The target is the gamma-butyrobetaine hydroxylase-like N-terminal domain-containing protein from bacteria.

Target sequence: MQQVYWPTELRLSADKRTLAVAFDDGARYSLDAEYLRVMSPSAEVKGHAPDQKKTVAGKKSVMILAVDPVGNYAVRLQFDDMHDTGLYTWDLLRDLGARRDRHWGEYLEELAAKGLSR

Starting binder sequence: MPELLAVQFILDDSGLTLRLSPVDPGDGASRQRFYFFPVDPRSADIQVPDEVLRNFSEADRERIRRSIERFRRRLAAQ

In silico complex, binder last:
Amino acid sequence: MQQVYWPTELRLSADKRTLAVAFDDGARYSLDAEYLRVMSPSAEVKGHAPDQKKTVAGKKSVMILAVDPVGNYAVRLQFDDMHDTGLYTWDLLRDLGARRDRHWGEYLEELAAKGLSR
Amino acid sequence: MPELLAVQFILDDSGLTLRLSPVDPGDGASRQRFYFFPVDPRSADIQVPDEVLRNFSEADRERIRRSIERFRRRLAAQ
Repeated sequence: MQQVYWPTELRLSADKRTLAVAFDDGARYSLDAEYLRVMSPSAEVKGHAPDQKKTVAGKKSVMILAVDPVGNYAVRLQFDDMHDTGLYTWDLLRDLGARRDRHWGEYLEELAAKGLSR
Repeated sequence: MPELLAVQFILDDSGLTLRLSPVDPGDGASRQRFYFFPVDPRSADIQVPDEVLRNFSEADRERIRRSIERFRRRLAAQ
């Protein structure tokens, strides 16, 4: 049986650098703005094919300016670097929260492989 | 104490949701927080948990109750 987890709360921190997400099964995640920015699902970051994916670097100081729920399925985040085209579905936010260490580790390995820094 | 900016019922292909949009007074309107409660559209019983309600003033809790009652009447009329 497929279980659907729904968000119960979204909260942008006062310093605009952390998005807190709570789900209906009691799970709670704190997702920093840099992480959300570099993992953005937008076509600008993911591309239209797997080999078009871009490694986003230099976002350590980014802030989230706005959080805009879209229907009942996603939130759009607006960042202070003018990036506002990513729609973060609830499934994506759950995955980013639950697997943060894996996603972040893979990102840091990708940066190193390409000679990029944070 | 948060101030309640909006009480909304959102219906789309994913379902029906009650959304509460409070604003924390210390940071003005720029801080954003949302509470979400899935609603069965075939049910007249819409419950907001007490732990969420206690975050709001009595005036805002009454506003939430009135919004839910108005929505229940719309459902019953269909």

Every structure and every change in binding described here is a computed prediction, not a measurement.

The first candidate, R19K, is predicted to lose affinity. Arginine 19, on the binder's second strand, rests against the target's P69, and with lysine there the model finds no convincing way to place the binder. Both residues are positive, so arginine's reach or flat tip may matter more than its charge. The starting design remains the parent.

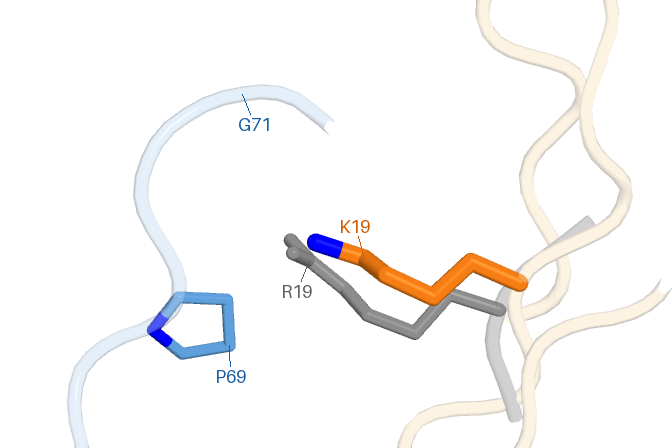
R19K near target P69 and G71, with the old side chain in gray, the new one in orange and the target's residues in blue. Throughout, dashed lines are the polar contacts of just the one model drawn; the description keeps to bonds found in a majority of the models.

Next comes R31S, which by prediction is probably tighter than the parent. This loop arginine lies against the target's A14, whereas serine makes no lasting contact, and the binder's Q32 also gives up a hydrogen bond to the backbone of target V67. Those losses don't explain a gain, though a small side chain may simply fit the loop more easily. R31S becomes the parent.

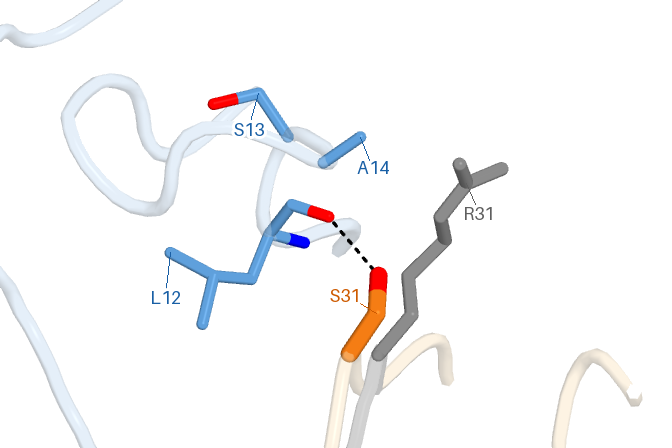
R31S near target L12, S13 and A14.

With T17A, modelled engagement of the target is about unchanged. Threonine, on the second strand, hydrogen-bonds to the target's N72 and leans on it, while alanine meets target W6 instead. The binder's R33 and F36 also lose hold of target E9. The hydroxyl appears dispensable, but we stay with the parent.

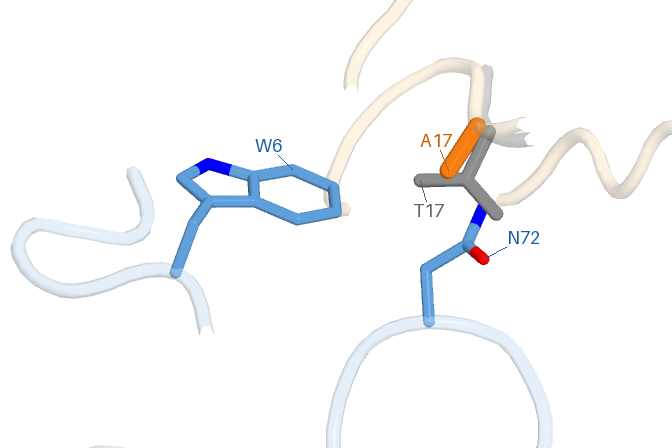
T17A with target W6 and N72.

Carrying F34K/F36L, the binder is expected to attach far less firmly, and it has no reliable bound position. Both phenylalanines sit on its third strand, which pairs with the target's backbone at T8 and L10. F34 covers target L10, V67 and P69, while F36 spans P7 through L10 and reaches P69 and W90. A charge and a smaller side chain plausibly spoil this largely nonpolar patch, although we can't divide the blame.

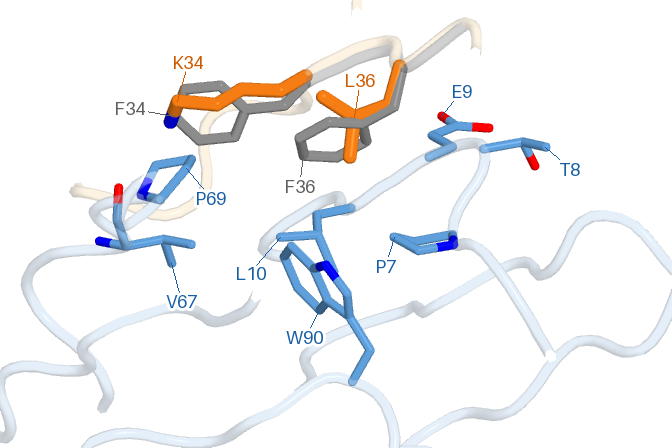
F34K/F36L laid onto the parent's pose, with target P7 through L10, V67, P69 and W90.

S14Q brings no gain and no loss in predicted binding. The loop serine touches the target's N72, whereas the longer glutamine hydrogen-bonds to target Q3 and lies against Q3 and W6. It looks like an even trade, and the parent stands.

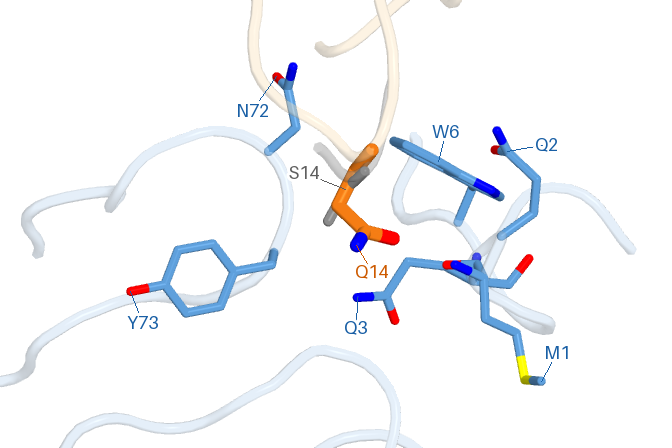
S14Q among target M1, Q2, Q3, W6, N72 and Y73.

The Y35F candidate is computed to bind less tightly than the parent. Either ring, on the third strand, rests against the target's E9. Elsewhere, the binder's S14 shifts from target N72 to W6, and its T17 no longer presses on N72. That loosening might contribute, but the contacts at position 35 itself offer no explanation.

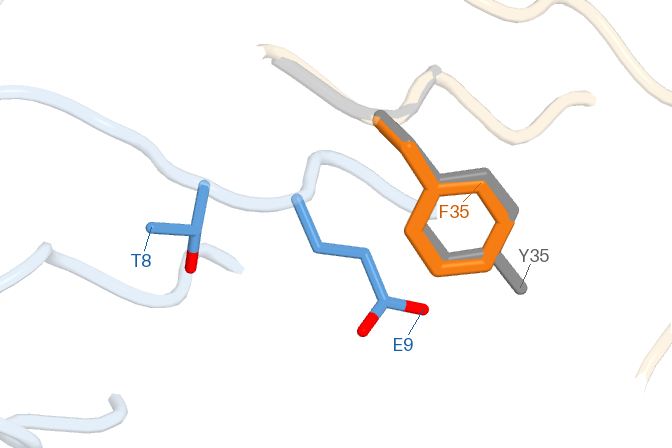
Y35F beside target T8 and E9.

R19Q/F36L loses a great deal of predicted affinity, and the model cannot settle on a complex. Both original side chains touch the target's P69, so shortening them together may strip away too much of its cover. Since lysine alone also fares poorly at 19, I suspect the loss of arginine, but this pair doesn't isolate it.

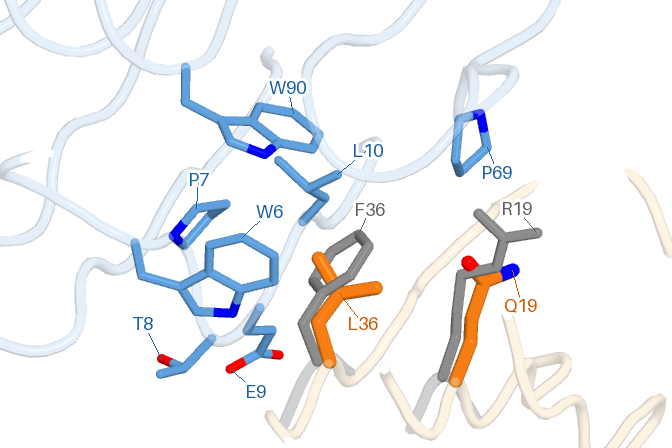
R19Q/F36L with target W6 through L10, P69 and W90.

Now I10G/G15Q, which the prediction flags as probably far looser than the parent, with no trustworthy docking. I10, on the binder's first strand, lies against the target's G71 and N72, and both I10 and the loop residue G15 make backbone hydrogen bonds to N72. Glycine removes a nonpolar side chain at 10, and glutamine may strain or crowd the turn at 15. Either could undo the grip on N72.

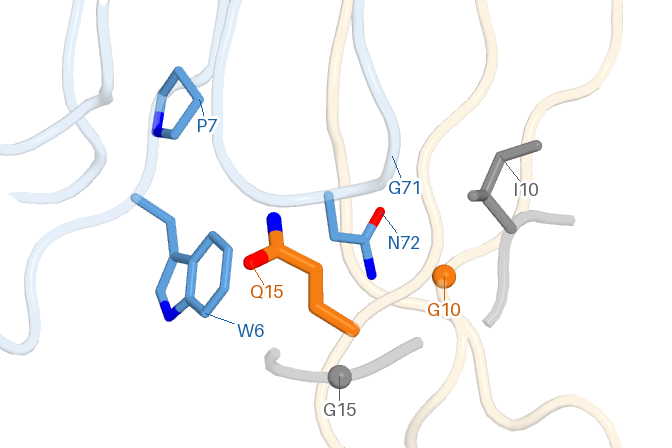
I10G/G15Q around target W6, P7, G71 and N72.

With D12K/L16F, computed engagement falls sharply, and the binder's placement again becomes uncertain. D12, in that same loop, hydrogen-bonds to both the backbone and the side chain of the target's N72, which the binder's L16 only grazes. Lysine cannot accept hydrogen bonds as aspartate does, and a ring at 16 may disturb the second strand. The two effects remain entangled.

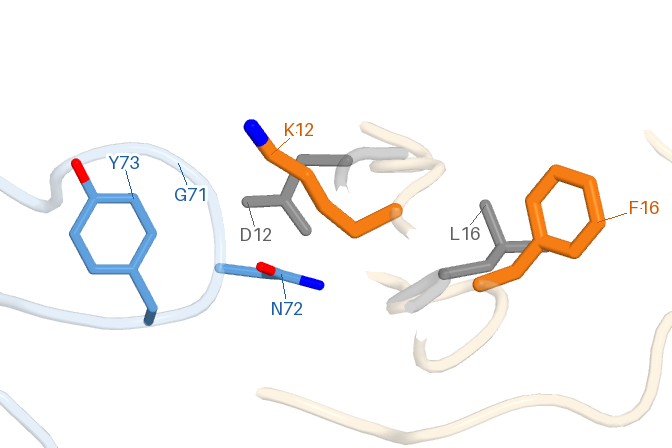
D12K/L16F near target G71, N72 and Y73.

Carrying Y35F/P38K, the binder should attach more firmly, according to the model. Position 35 still rests on the target's E9. Farther along the third strand, proline 38 makes no consistent contact, but lysine reaches target W6, whose ring suits a long, positively charged side chain. The binder's S14 also meets W6, and its R19 gains a hydrogen bond to the backbone of target G71. Since Y35F alone does worse on this same parent, P38K is the likely source of the gain. Both mutations go forward.

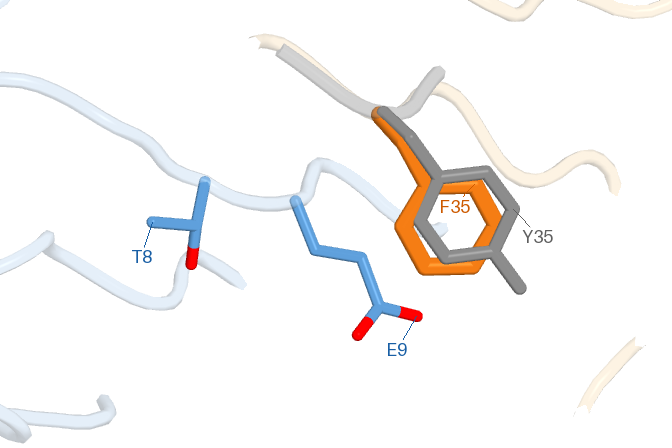
The Y35F mutation of this pair, beside target T8 and E9.

T17A/Q32H is a keeper, predicted to bind the target better. Alanine gives up threonine's hydrogen bond to target N72 and only brushes N72 and W6, while the binder's D12 loses touch with target G71. In the loop before the third strand, histidine keeps glutamine's backbone pairing and side-chain contact with target L12. T17A is neutral on an earlier parent, which hints at the histidine, but the contacts don't account for the gain. This pair joins the parent.

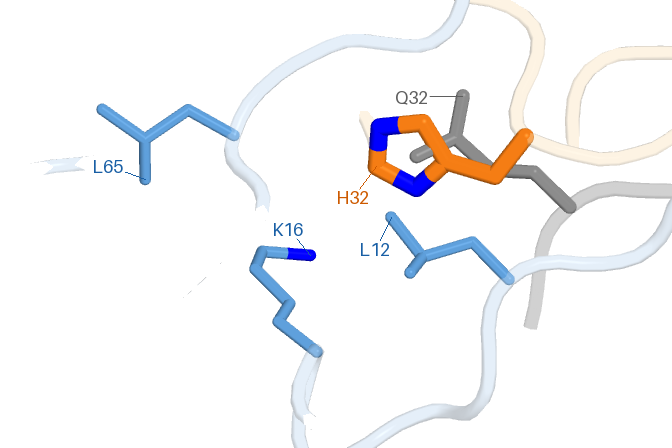
The Q32H mutation of this pair, near target L12, K16 and L65.

For S31I, the prediction is weaker binding than the parent's. Serine just skims the target's V67, and isoleucine finds no stable partner. The binder's S14 also loses target W6, and its F36 loses target T8. With both arginine and isoleucine trailing serine, this loop position seems to prefer something small.

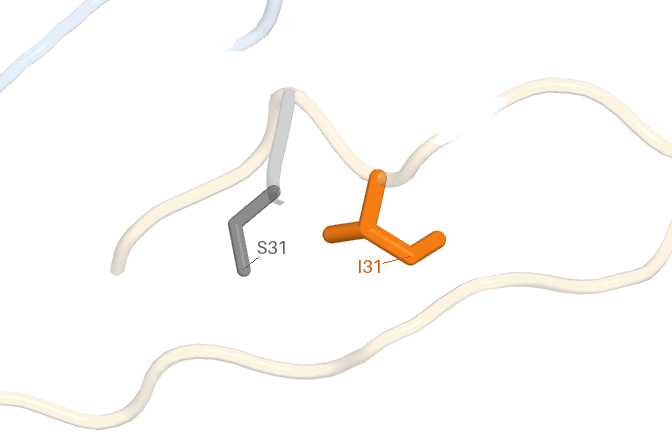
S31I, with no target residue close enough to be drawn.

S14Q, tried on the current parent, gains predicted affinity. Serine touches the target's W6 and N72. Glutamine keeps both, adds target Q2, Q3 and Y73, and hydrogen-bonds to the backbone of M1 and Q3. The binder's D13 picks up a backbone hydrogen bond to target Q2 as well. Notice that the same mutation is neutral on the earlier parent, where it lets go of N72. The intervening mutations may let it bridge N72 and the target's N-terminus. We carry it forward.

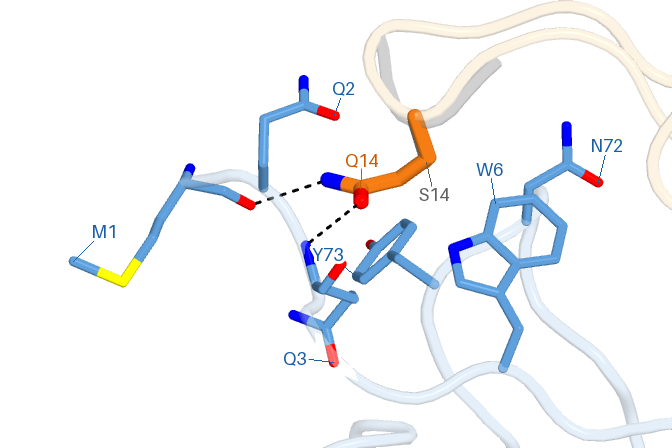
S14Q with target M1, Q2, Q3, W6, N72 and Y73.

H32D comes out of the prediction as probably much looser than the parent. Yet aspartate keeps the backbone pairing and the contact with target L12, and the binder's F34 even gains a contact with target L10. The contacts don't explain this drop. One possibility is that a short, charged side chain is costly to shield from water beside a leucine.

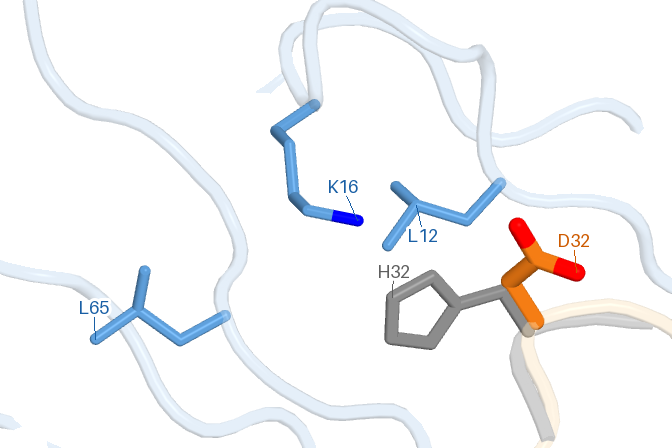
H32D near target L12, K16 and L65.

With D13G/H32P, modelled engagement wanes. Glycine preserves the loop's backbone hydrogen bond to the target's Q2, and proline stays paired with target L12 while also touching V67. No contact is visibly lost. Added flexibility at 13 or added stiffness at 32 could be responsible.

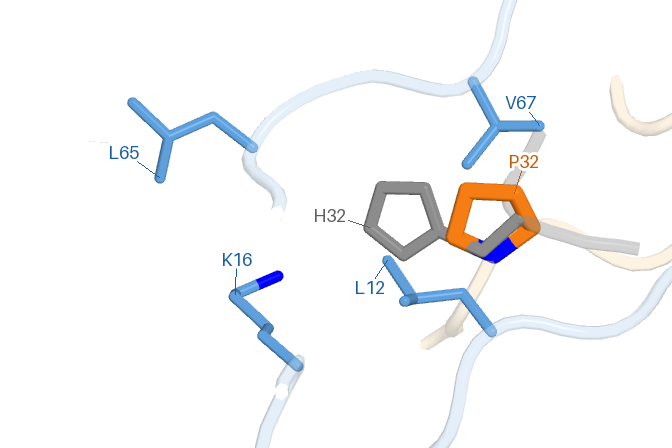
The H32P mutation of this pair, with target L12, K16, L65 and V67.

Carrying I10V/F36L, the binder is expected to attach about as firmly as the parent. Valine reproduces isoleucine's contacts with the target's G71 and N72. Leucine keeps the backbone bond to target T8 and the contact with W90, but trades its packing against P7, T8, L10 and P69 for W6. Meanwhile the binder's R19 and H32 gain hydrogen bonds to the backbone of target G71 and L65, respectively, and its F34 shifts from V67 to L10. So leucine is tolerated here, which suggests that its partners drive the earlier F36L losses, though the parent differs too. Neither mutation is adopted.

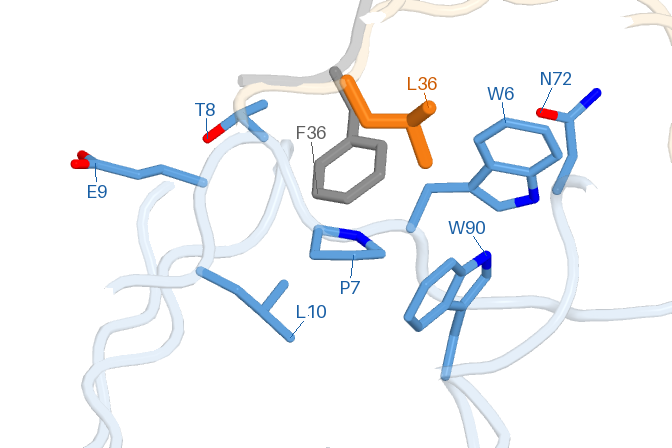
The F36L mutation of this pair, with target W6 through L10, N72 and W90.

A44G/R54A makes no appreciable difference to predicted binding. Position 44 is in a binder loop and 54 is in its first helix, and neither holds a contact with the target before or after. The binder's K38 gains a salt bridge to target D24 and its F36 touches target E9, without evident benefit. The parent stays.

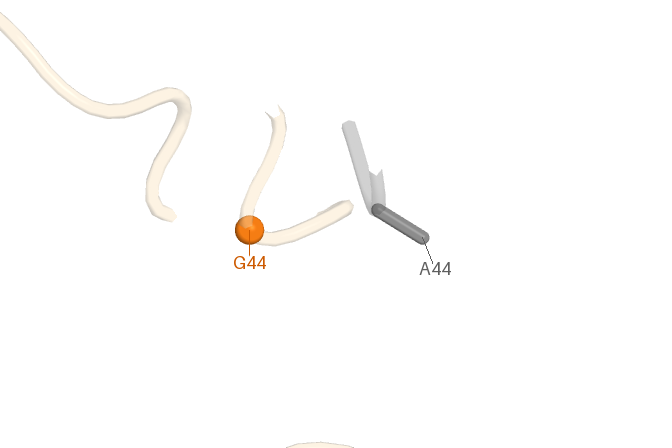
The A44G mutation of this pair, with no target residue close enough to be drawn.

S21A/H32P is computed to bind less tightly than the parent. Position 21, on the second strand, has no regular target partner as either residue, and proline retains histidine's contacts with target L12. Again the contacts don't reveal the cause. Proline at 32 is common to two weaker candidates, which makes it a suspect, although it is never tested alone.

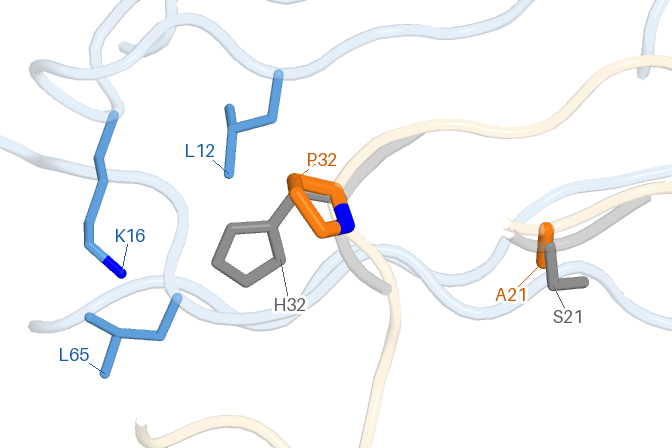
S21A/H32P, with target L12, K16 and L65.

F34D suffers a large predicted loss of affinity, leaving no credible bound arrangement. The phenylalanine pairs with the backbone of target L10 and lays its ring across V67 and P69. Aspartate would put a charge on that greasy surface and leave much of it uncovered, a reading that also fits the candidate with lysine here.

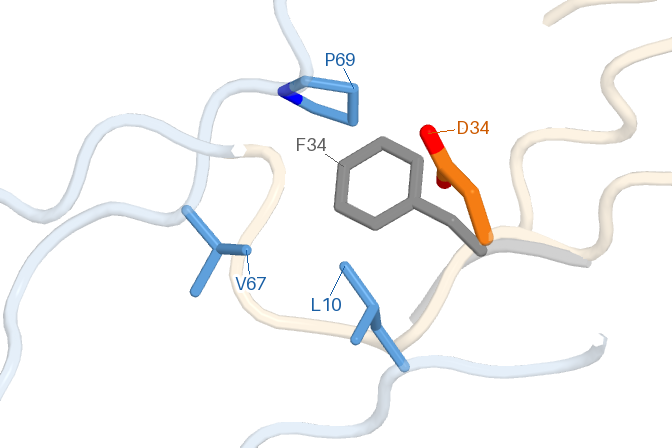
F34D laid onto the parent's pose, with target L10, V67 and P69.

The best design overall therefore carries S14Q/T17A/R31S/Q32H/Y35F/P38K. It is predicted to bind far better than the starting design, with a confidently modelled interface.

Final binder sequence: MPELLAVQFILDDQGLALRLSPVDPGDGASSHRFFFFKVDPRSADIQVPDEVLRNFSEADRERIRRSIERFRRRLAAQ

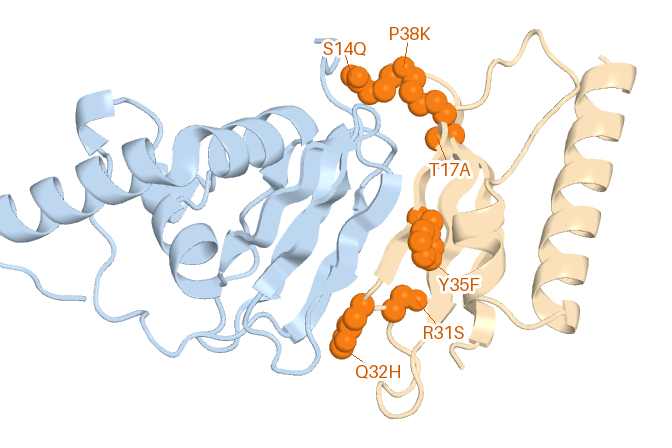
The whole final complex, with the target in pale blue, the binder in pale orange and the side chains that differ from the start as orange spheres.

So what does this target want? The predictions favor a binder that pairs its backbone at 32, 34 and 36 with the target's L12, L10 and T8. They favor phenylalanine at 34 over target V67 and P69, a sizeable nonpolar residue at 36 against target W90, and arginine at 19 beside target P69. Histidine at 32, a small serine at 31 and lysine at 38, reaching target W6, complete that edge. The binder's R33 forms a salt bridge with target E9, but is never varied.

Around the target's N72, the predictions favor keeping a branched nonpolar residue at binder position 10, aspartate at 12 and glycine at 15, though these are tested only in pairs. In the final setting, glutamine at 14 extends that grip to the target's N-terminus. They disfavor a charge at 34, aspartate and probably proline at 32, bulk at 31, and giving up arginine at 19.